# Variants of a minibinder against yeast Vps25

The target is vacuolar protein-sorting-associated protein 25 from Saccharomyces cerevisiae.

Target sequence: MSALPPVYSFPPLYTRQPNSLTRRQQISTWIDIISQYCKTKKIWYMSVDGTVINDNELDSGSTDNDDSKKISKNLFNNEDIQRSVSQVFIDEIWSQMTKEGKCLPIDQSGRRSSNTTTTRYFILWKSLDSWASLILQWFEDSGKLNQVITLYELSEGDETVNWEFHRMPESLLYYCLKPLCDRNRATMLKDENDKVIAIKVV

Starting binder: SEAEKIVEELKKVLEELAEAEAKSDENIETIREAVAFFLKYIDENDDAEKILSQIAEFFEMFYFQYVVDTKNPEIKEYVEQIREIIKKFKNR

Here is the predicted structure of the unmutated complex.
Amino acid sequence: MSALPPVYSFPPLYTRQPNSLTRRQQISTWIDIISQYCKTKKIWYMSVDGTVINDNELDSGSTDNDDSKKISKNLFNNEDIQRSVSQVFIDEIWSQMTKEGKCLPIDQSGRRSSNTTTTRYFILWKSLDSWASLILQWFEDSGKLNQVITLYELSEGDETVNWEFHRMPESLLYYCLKPLCDRNRATMLKDENDKVIAIKVV
Amino acid sequence: SEAEKIVEELKKVLEELAEAEAKSDENIETIREAVAFFLKYIDENDDAEKILSQIAEFFEMFYFQYVVDTKNPEIKEYVEQIREIIKKFKNR
Repeated sequence: MSALPPVYSFPPLYTRQPNSLTRRQQISTWIDIISQYCKTKKIWYMSVDGTVINDNELDSGSTDNDDSKKISKNLFNNEDIQRSVSQVFIDEIWSQMTKEGKCLPIDQSGRRSSNTTTTRYFILWKSLDSWASLILQWFEDSGKLNQVITLYELSEGDETVNWEFHRMPESLLYYCLKPLCDRNRATMLKDENDKVIAIKVV
Repeated sequence: SEAEKIVEELKKVLEELAEAEAKSDENIETIREAVAFFLKYIDENDDAEKILSQIAEFFEMFYFQYVVDTKNPEIKEYVEQIREIIKKFKNR
């Protein structure tokens, strides 16, 4: 499948290799697999064990099956070759991916977390700064500067359908928009519970 | 073609390595799995350039694991032969 490269079927990839040079390449390969898979499938986050729920593919399958549920896949468990990556090694991959800025550890509520509360990772196939720049481009191209736009409109609105951030979770949007606020290019607006619900970009 | 001749040379060395591995008492599961994968990949594809490019990528990724972790000199020799075949492909 084009979402998964040929190396995904190479069984030695699944065993934590004791040679440190080999292991660094192994981890780098896994980071690329995670990033490209999630980018291709528009999967914004994964559980710490590698489980994803692929709602996008469910849309095409749900019309064919009344009992259709969201299809969960564990990226670190390749049933075609009957190999799985140990959780200890998965944790090393997440650690390096986090250090590289290619994922963001989050808790159950979708907030940035420490190692003790991490339940999931946002997958950043674009960096937070790159996402910020893309979203700013949308405000400029769409004539939305100096207007209050909700995070819901950015994610789910009809005017963002053709943009790569469309359907991005609002909790991730928050982190992508923060650089604009830090540079004084935007102001976040909160509801009565201190939840950010909208942004005004200047 | 030259690529097809290189694939045939590679296949022969892989078969010899598989036989040497099967006789070994050493725990060399990574080598066993890699060799089995490479032989299957050769059998399932007919594009010699694609075969060589793909096997070279995977072999180079794991080369230090294959050489450093085996204590069997016969296995080391076959792994080095595979390395030389890959260099031949890359230098043409």

All structures and binding effects here are computed estimates, and none has been tested experimentally.

## F58->I

Per the model, binding after F58->I moves sharply upward relative to the starting design. On binder helix 3, F58 lies against target P6, V7 and F10. Isoleucine keeps V7 and F10, while binder Q65 gains packing against target N19. The smaller, branched side chain may fit this hydrophobic patch more comfortably. This mutant becomes the incumbent, the best design so far and the base for further changes.

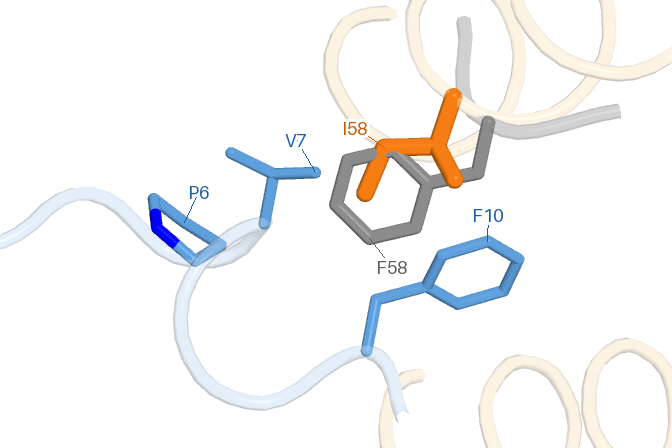
F58->I beside target P6, V7 and F10, with the old side chain gray, the new one orange and target residues blue. In every panel, a dashed line is a polar contact in that particular model; the text counts only contacts that most of the models share.

## A34->S + F62->Y + F64->D

Compared with the incumbent, A34->S + F62->Y + F64->D is predicted to bind worse. Binder S34 still meets target F10, and Y62 adds hydrogen bonds to the target backbone at P12 and L13. However, D64 only grazes target L21, where phenylalanine made a hydrophobic contact, and binder T30 loses its hydrogen bond to target Q17. The comparison cannot apportion the blame.

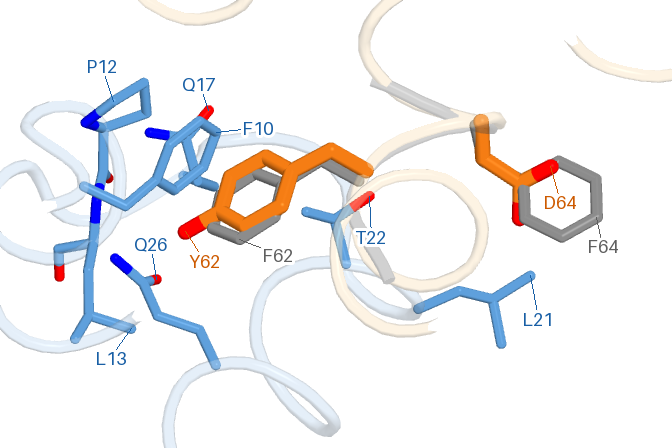
F62->Y + F64->D near target P12, L13, Q17 and L21.

## Q65->R

Swap in Q65->R and predicted binding ends up far weaker. Binder Q65, on helix 3, nestles against target P18, N19 and T22, hydrogen bonding with the latter two. Arginine trades all that for a hydrogen bond to target Q17, and binder T30 and E33 lose target P12. The longer, charged side chain probably cannot reproduce glutamine's fit along this loop.

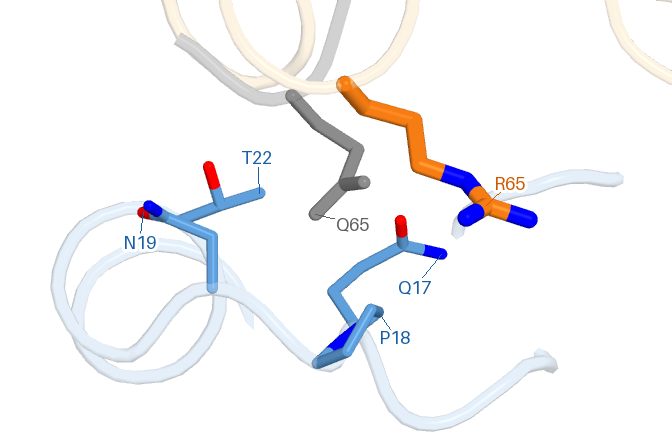
Q65->R with target Q17, P18, N19 and T22.

## E33->W + F37->V + M61->Q

With E33->W + F37->V + M61->Q, modeled binding falls far below the incumbent's. The mutant cannot be placed reliably, so its new contacts are unknown. Previously, binder E33 formed a salt bridge with target R83, F37 covered target S9, F10 and P11, and M61 met target Q25 and T29. Removing both a charge and a broad aromatic surface is a plausible cause.

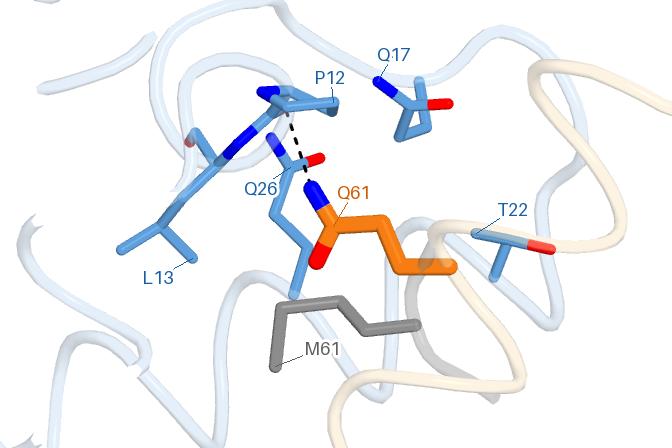
M61->Q near target P12, L13, Q17, T22 and Q26, with the old binder laid onto the new pose.

## M61->L

The M61->L mutant is judged about equivalent to the incumbent in predicted binding. Leucine keeps methionine's contact with target T29 but drops Q25, suggesting that this helix 3 position tolerates another hydrophobic residue of similar size. The incumbent retains M61.

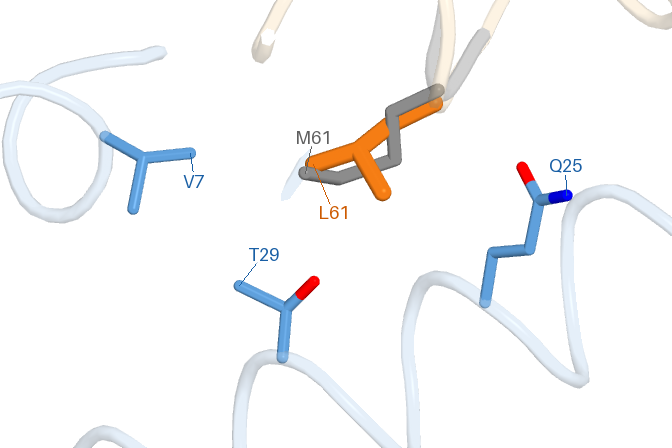
M61->L beside target V7, Q25 and T29.

## M61->L + F62->Y + F64->Y

Put in M61->L + F62->Y + F64->Y and the model returns a weaker binder. L61 holds target Q25 but loses T29, while both tyrosines keep the partners of the phenylalanines they replace. The added hydroxyls may be costly to accommodate, but the contacts offer little explanation.

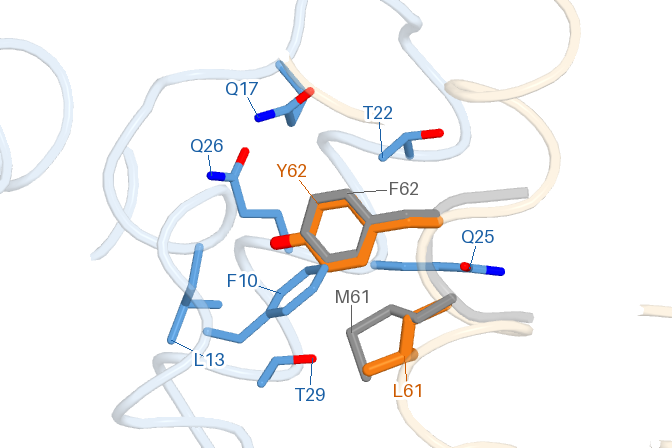
M61->L + F62->Y among target F10, Q17, T22, Q25 and T29.

## E33->Y + F64->T + Q65->T

After E33->Y + F64->T + Q65->T, computed binding moves downward. Binder Y33 replaces the salt bridge to target R83 with a hydrogen bond, and T64 meets target N19 instead of L21. Binder T65 bonds to target T22 but gives up P18 and N19. Lost charge pairing and reduced coverage of the loop could both contribute.

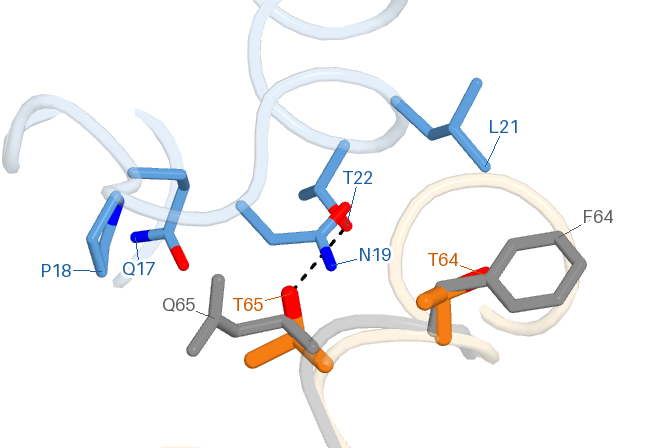
F64->T + Q65->T with target P18, N19, L21 and T22.

## F62->L

Set against the incumbent, F62->L is predicted to bind far worse. From helix 3, the F62 ring spans target F10, P12, Q17 and T22, whereas leucine reaches only F10. Binder M61 picks up target F10, L13 and Q26, apparently without compensating. In this background, the ring seems to help tie neighboring target patches together.

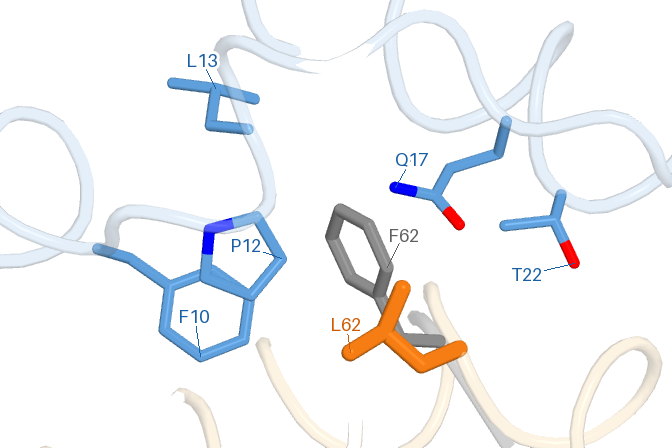
F62->L among target F10, P12, L13, Q17 and T22.

## E33->D + Q54->D + Q65->Y

Introduce E33->D + Q54->D + Q65->Y and expected binding comes out weaker. Binder D33 preserves the salt bridge to target R83 but loses P11, and D54 scarcely reaches target P6, which glutamine rested against. Binder Y65 engages target Q17 and T22 while abandoning P18 and N19. That echoes the arginine mutant, although no single change is isolated here.

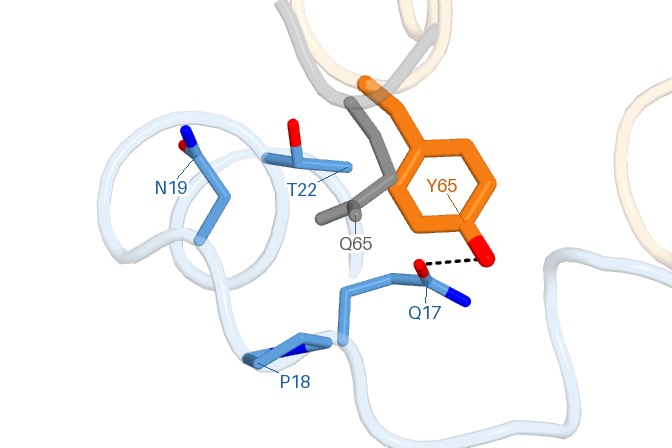
Q65->Y beside target Q17, P18, N19 and T22.

## V68->Q

Per the model, V68->Q sends binding steeply downward. Valine, on binder helix 3, only brushes target N19, and the mutant has no dependable bound arrangement. So slight an original contact does not explain so large a drop.

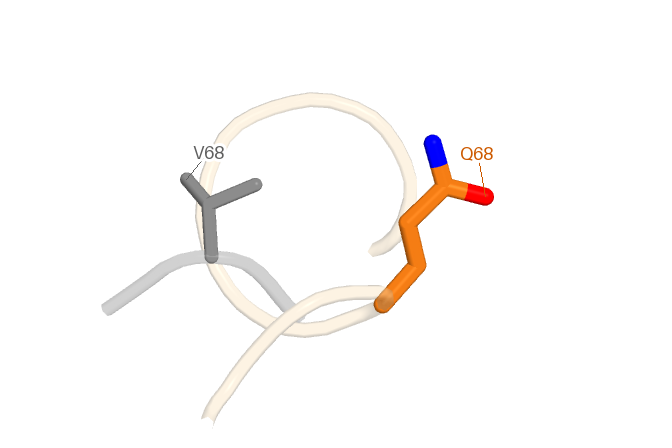
V68->Q with the old binder laid onto the new pose and no target residue close enough to draw.

## T30->S + E33->D + F37->K

The T30->S + E33->D + F37->K mutant is judged far worse in predicted binding, and its placement is uncertain. In the incumbent, these helix 2 residues cover target S9 through P12 and make polar links to target Q17 and R83. Shortening two side chains and putting a charge beside a largely nonpolar patch may undermine that face.

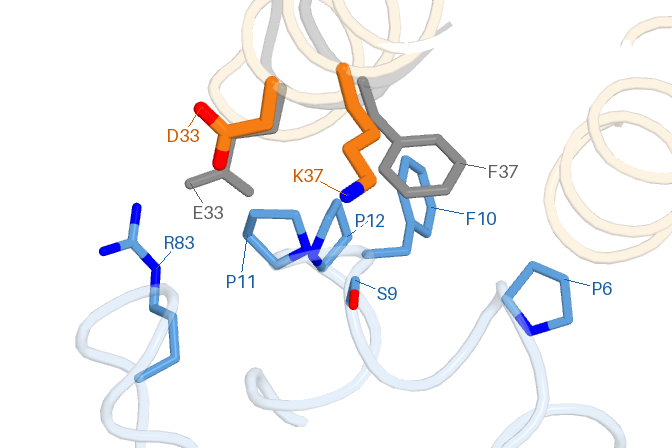
E33->D + F37->K near target S9, F10, P11, P12 and R83.

## F62->Y

Swap in F62->Y alone and the binder ends up weaker in the model. Tyrosine keeps the ring's contacts and adds hydrogen bonds to the backbone of target P12 and L13. Meanwhile, binder T30 loses its bond to target Q17, E33 loses target P12, and F37 loses target P11. Making room for the hydroxyl may cost more than its bonds return.

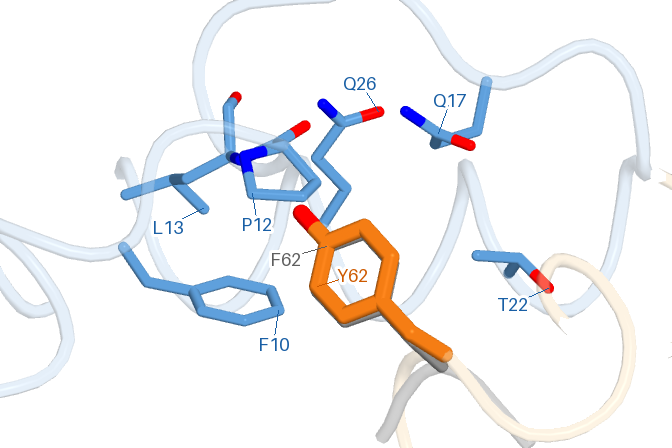
F62->Y with target F10, P12, L13, Q17 and T22.

## I55->L

Modeled binding after I55->L moves neither up nor down to any real degree. Neither side chain at this helix 3 position contacts the target consistently, which fits a neutral result. The incumbent keeps I55.

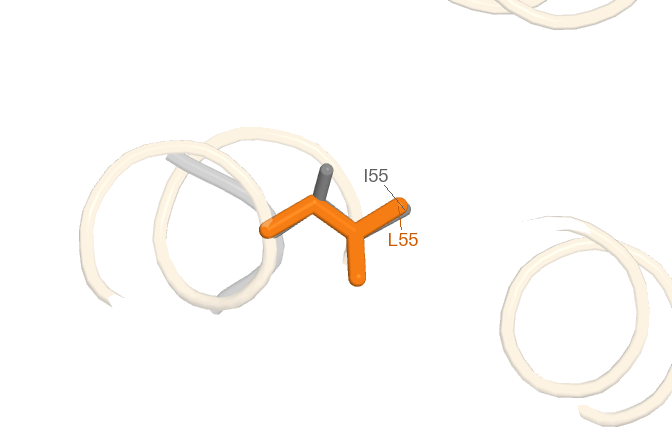
I55->L, with no target residue near enough to draw.

## Y41->L

Against the incumbent, Y41->L is predicted to bind worse. Tyrosine reaches from binder helix 2 to target P6, while leucine makes no lasting contact. Binder F37 and F38 also lose target P11 and F10, respectively. Aromatic rings often sit well against proline, so Y41 may steady this edge of the interface.

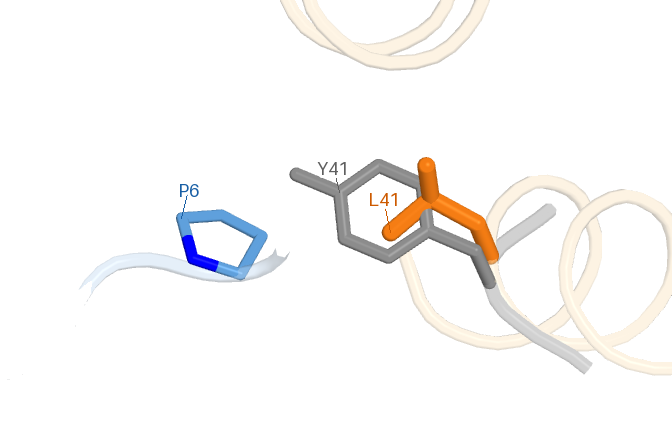
Y41->L beside target P6.

## V68->D

Substitute V68->D and the model gives a stronger binder. Where valine hardly met target N19, aspartate rests against it and forms a hydrogen bond. Given the glutamine result, polarity alone seems insufficient, and the short reach or charge of the carboxylate may matter. The new incumbent carries F58->I + V68->D.

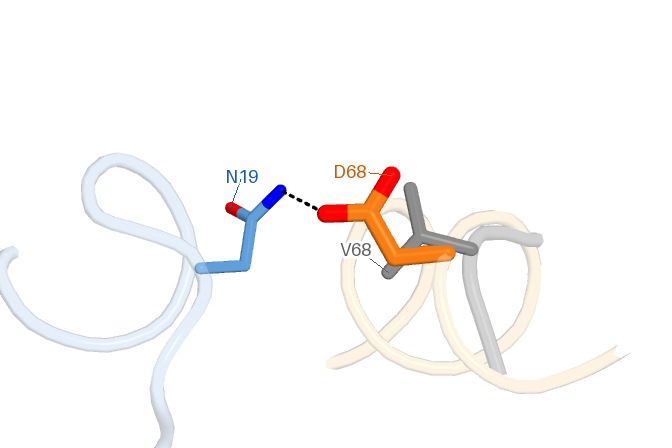
V68->D beside target N19.

## A34->S + Q54->V + F64->P

With A34->S + Q54->V + F64->P, computed binding edges slightly upward. The three positions keep their respective target partners, F10, P6 and L21, and the backbone of binder M61 gains a hydrogen bond to target T22. Valine may suit the nonpolar ring of target P6, and proline, usually disruptive in helices, may adjust helix 3. None can be credited separately, and all three join the incumbent.

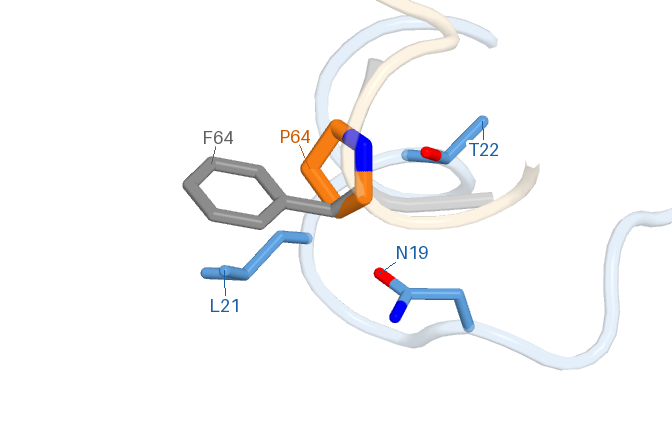
F64->P near target N19, L21 and T22.

## F62->T

The F62->T mutant is judged roughly equivalent to the incumbent in predicted binding. Threonine gives up the ring's broad contact and only skims target F10 and T22, while binder M61 gains target F10 and L13, and F37 regains target P11. M61 made similar gains in the leucine mutant, so they do not explain the tolerance. The changes adopted since then may make the ring less necessary. The incumbent keeps F62.

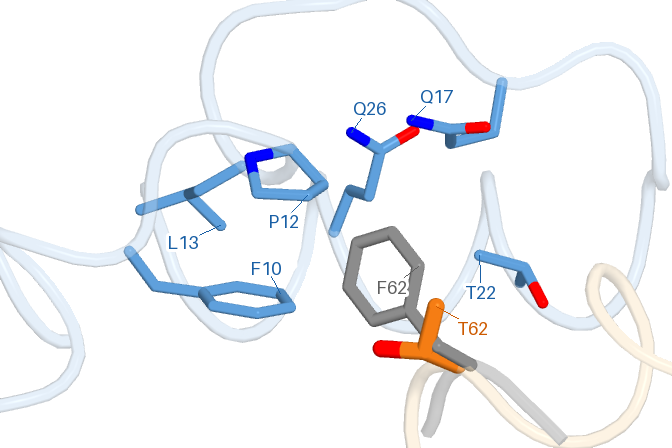
F62->T among target F10, P12, Q17, T22 and Q26.

## A34->S + Q54->V + F58->I + F64->P + V68->D

The best design overall carries these five changes. It has a confidently modeled interface and is predicted to bind far better than the start.

Final binder: SEAEKIVEELKKVLEELAEAEAKSDENIETIRESVAFFLKYIDENDDAEKILSVIAEIFEMFYPQYVDDTKNPEIKEYVEQIREIIKKFKNR

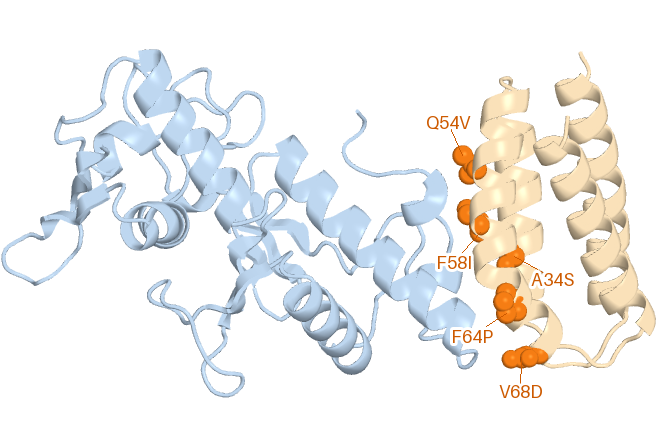
The final complex, with the target pale blue, the binder pale orange and side chains that differ from the start as orange spheres.

## What this target wants from a binder

The predictions favor nonpolar coverage of target P6, V7, F10 and P12. On the binder, isoleucine at 58 gives the clearest gain, and tyrosine beats leucine at 41. Phenylalanine is the safest choice at 62, although threonine matches it in the final background. Binder F37, T30 (bonded to target Q17) and acidic E33 (paired with target R83) also look worth keeping, though they are changed only in combinations.

Along the target loop from Q17 to N19, the predictions favor specific polar partners: glutamine at binder position 65 and aspartate at 68. Binder S34, V54 and P64 help slightly as a set, and positions 55 and 61 tolerate leucine.

The models argue against R65, Q68 and L41 in the binder, and against L62 or Y62 in the background where they are tried. They also caution against adding a hydrogen bond at the expense of neighboring contacts.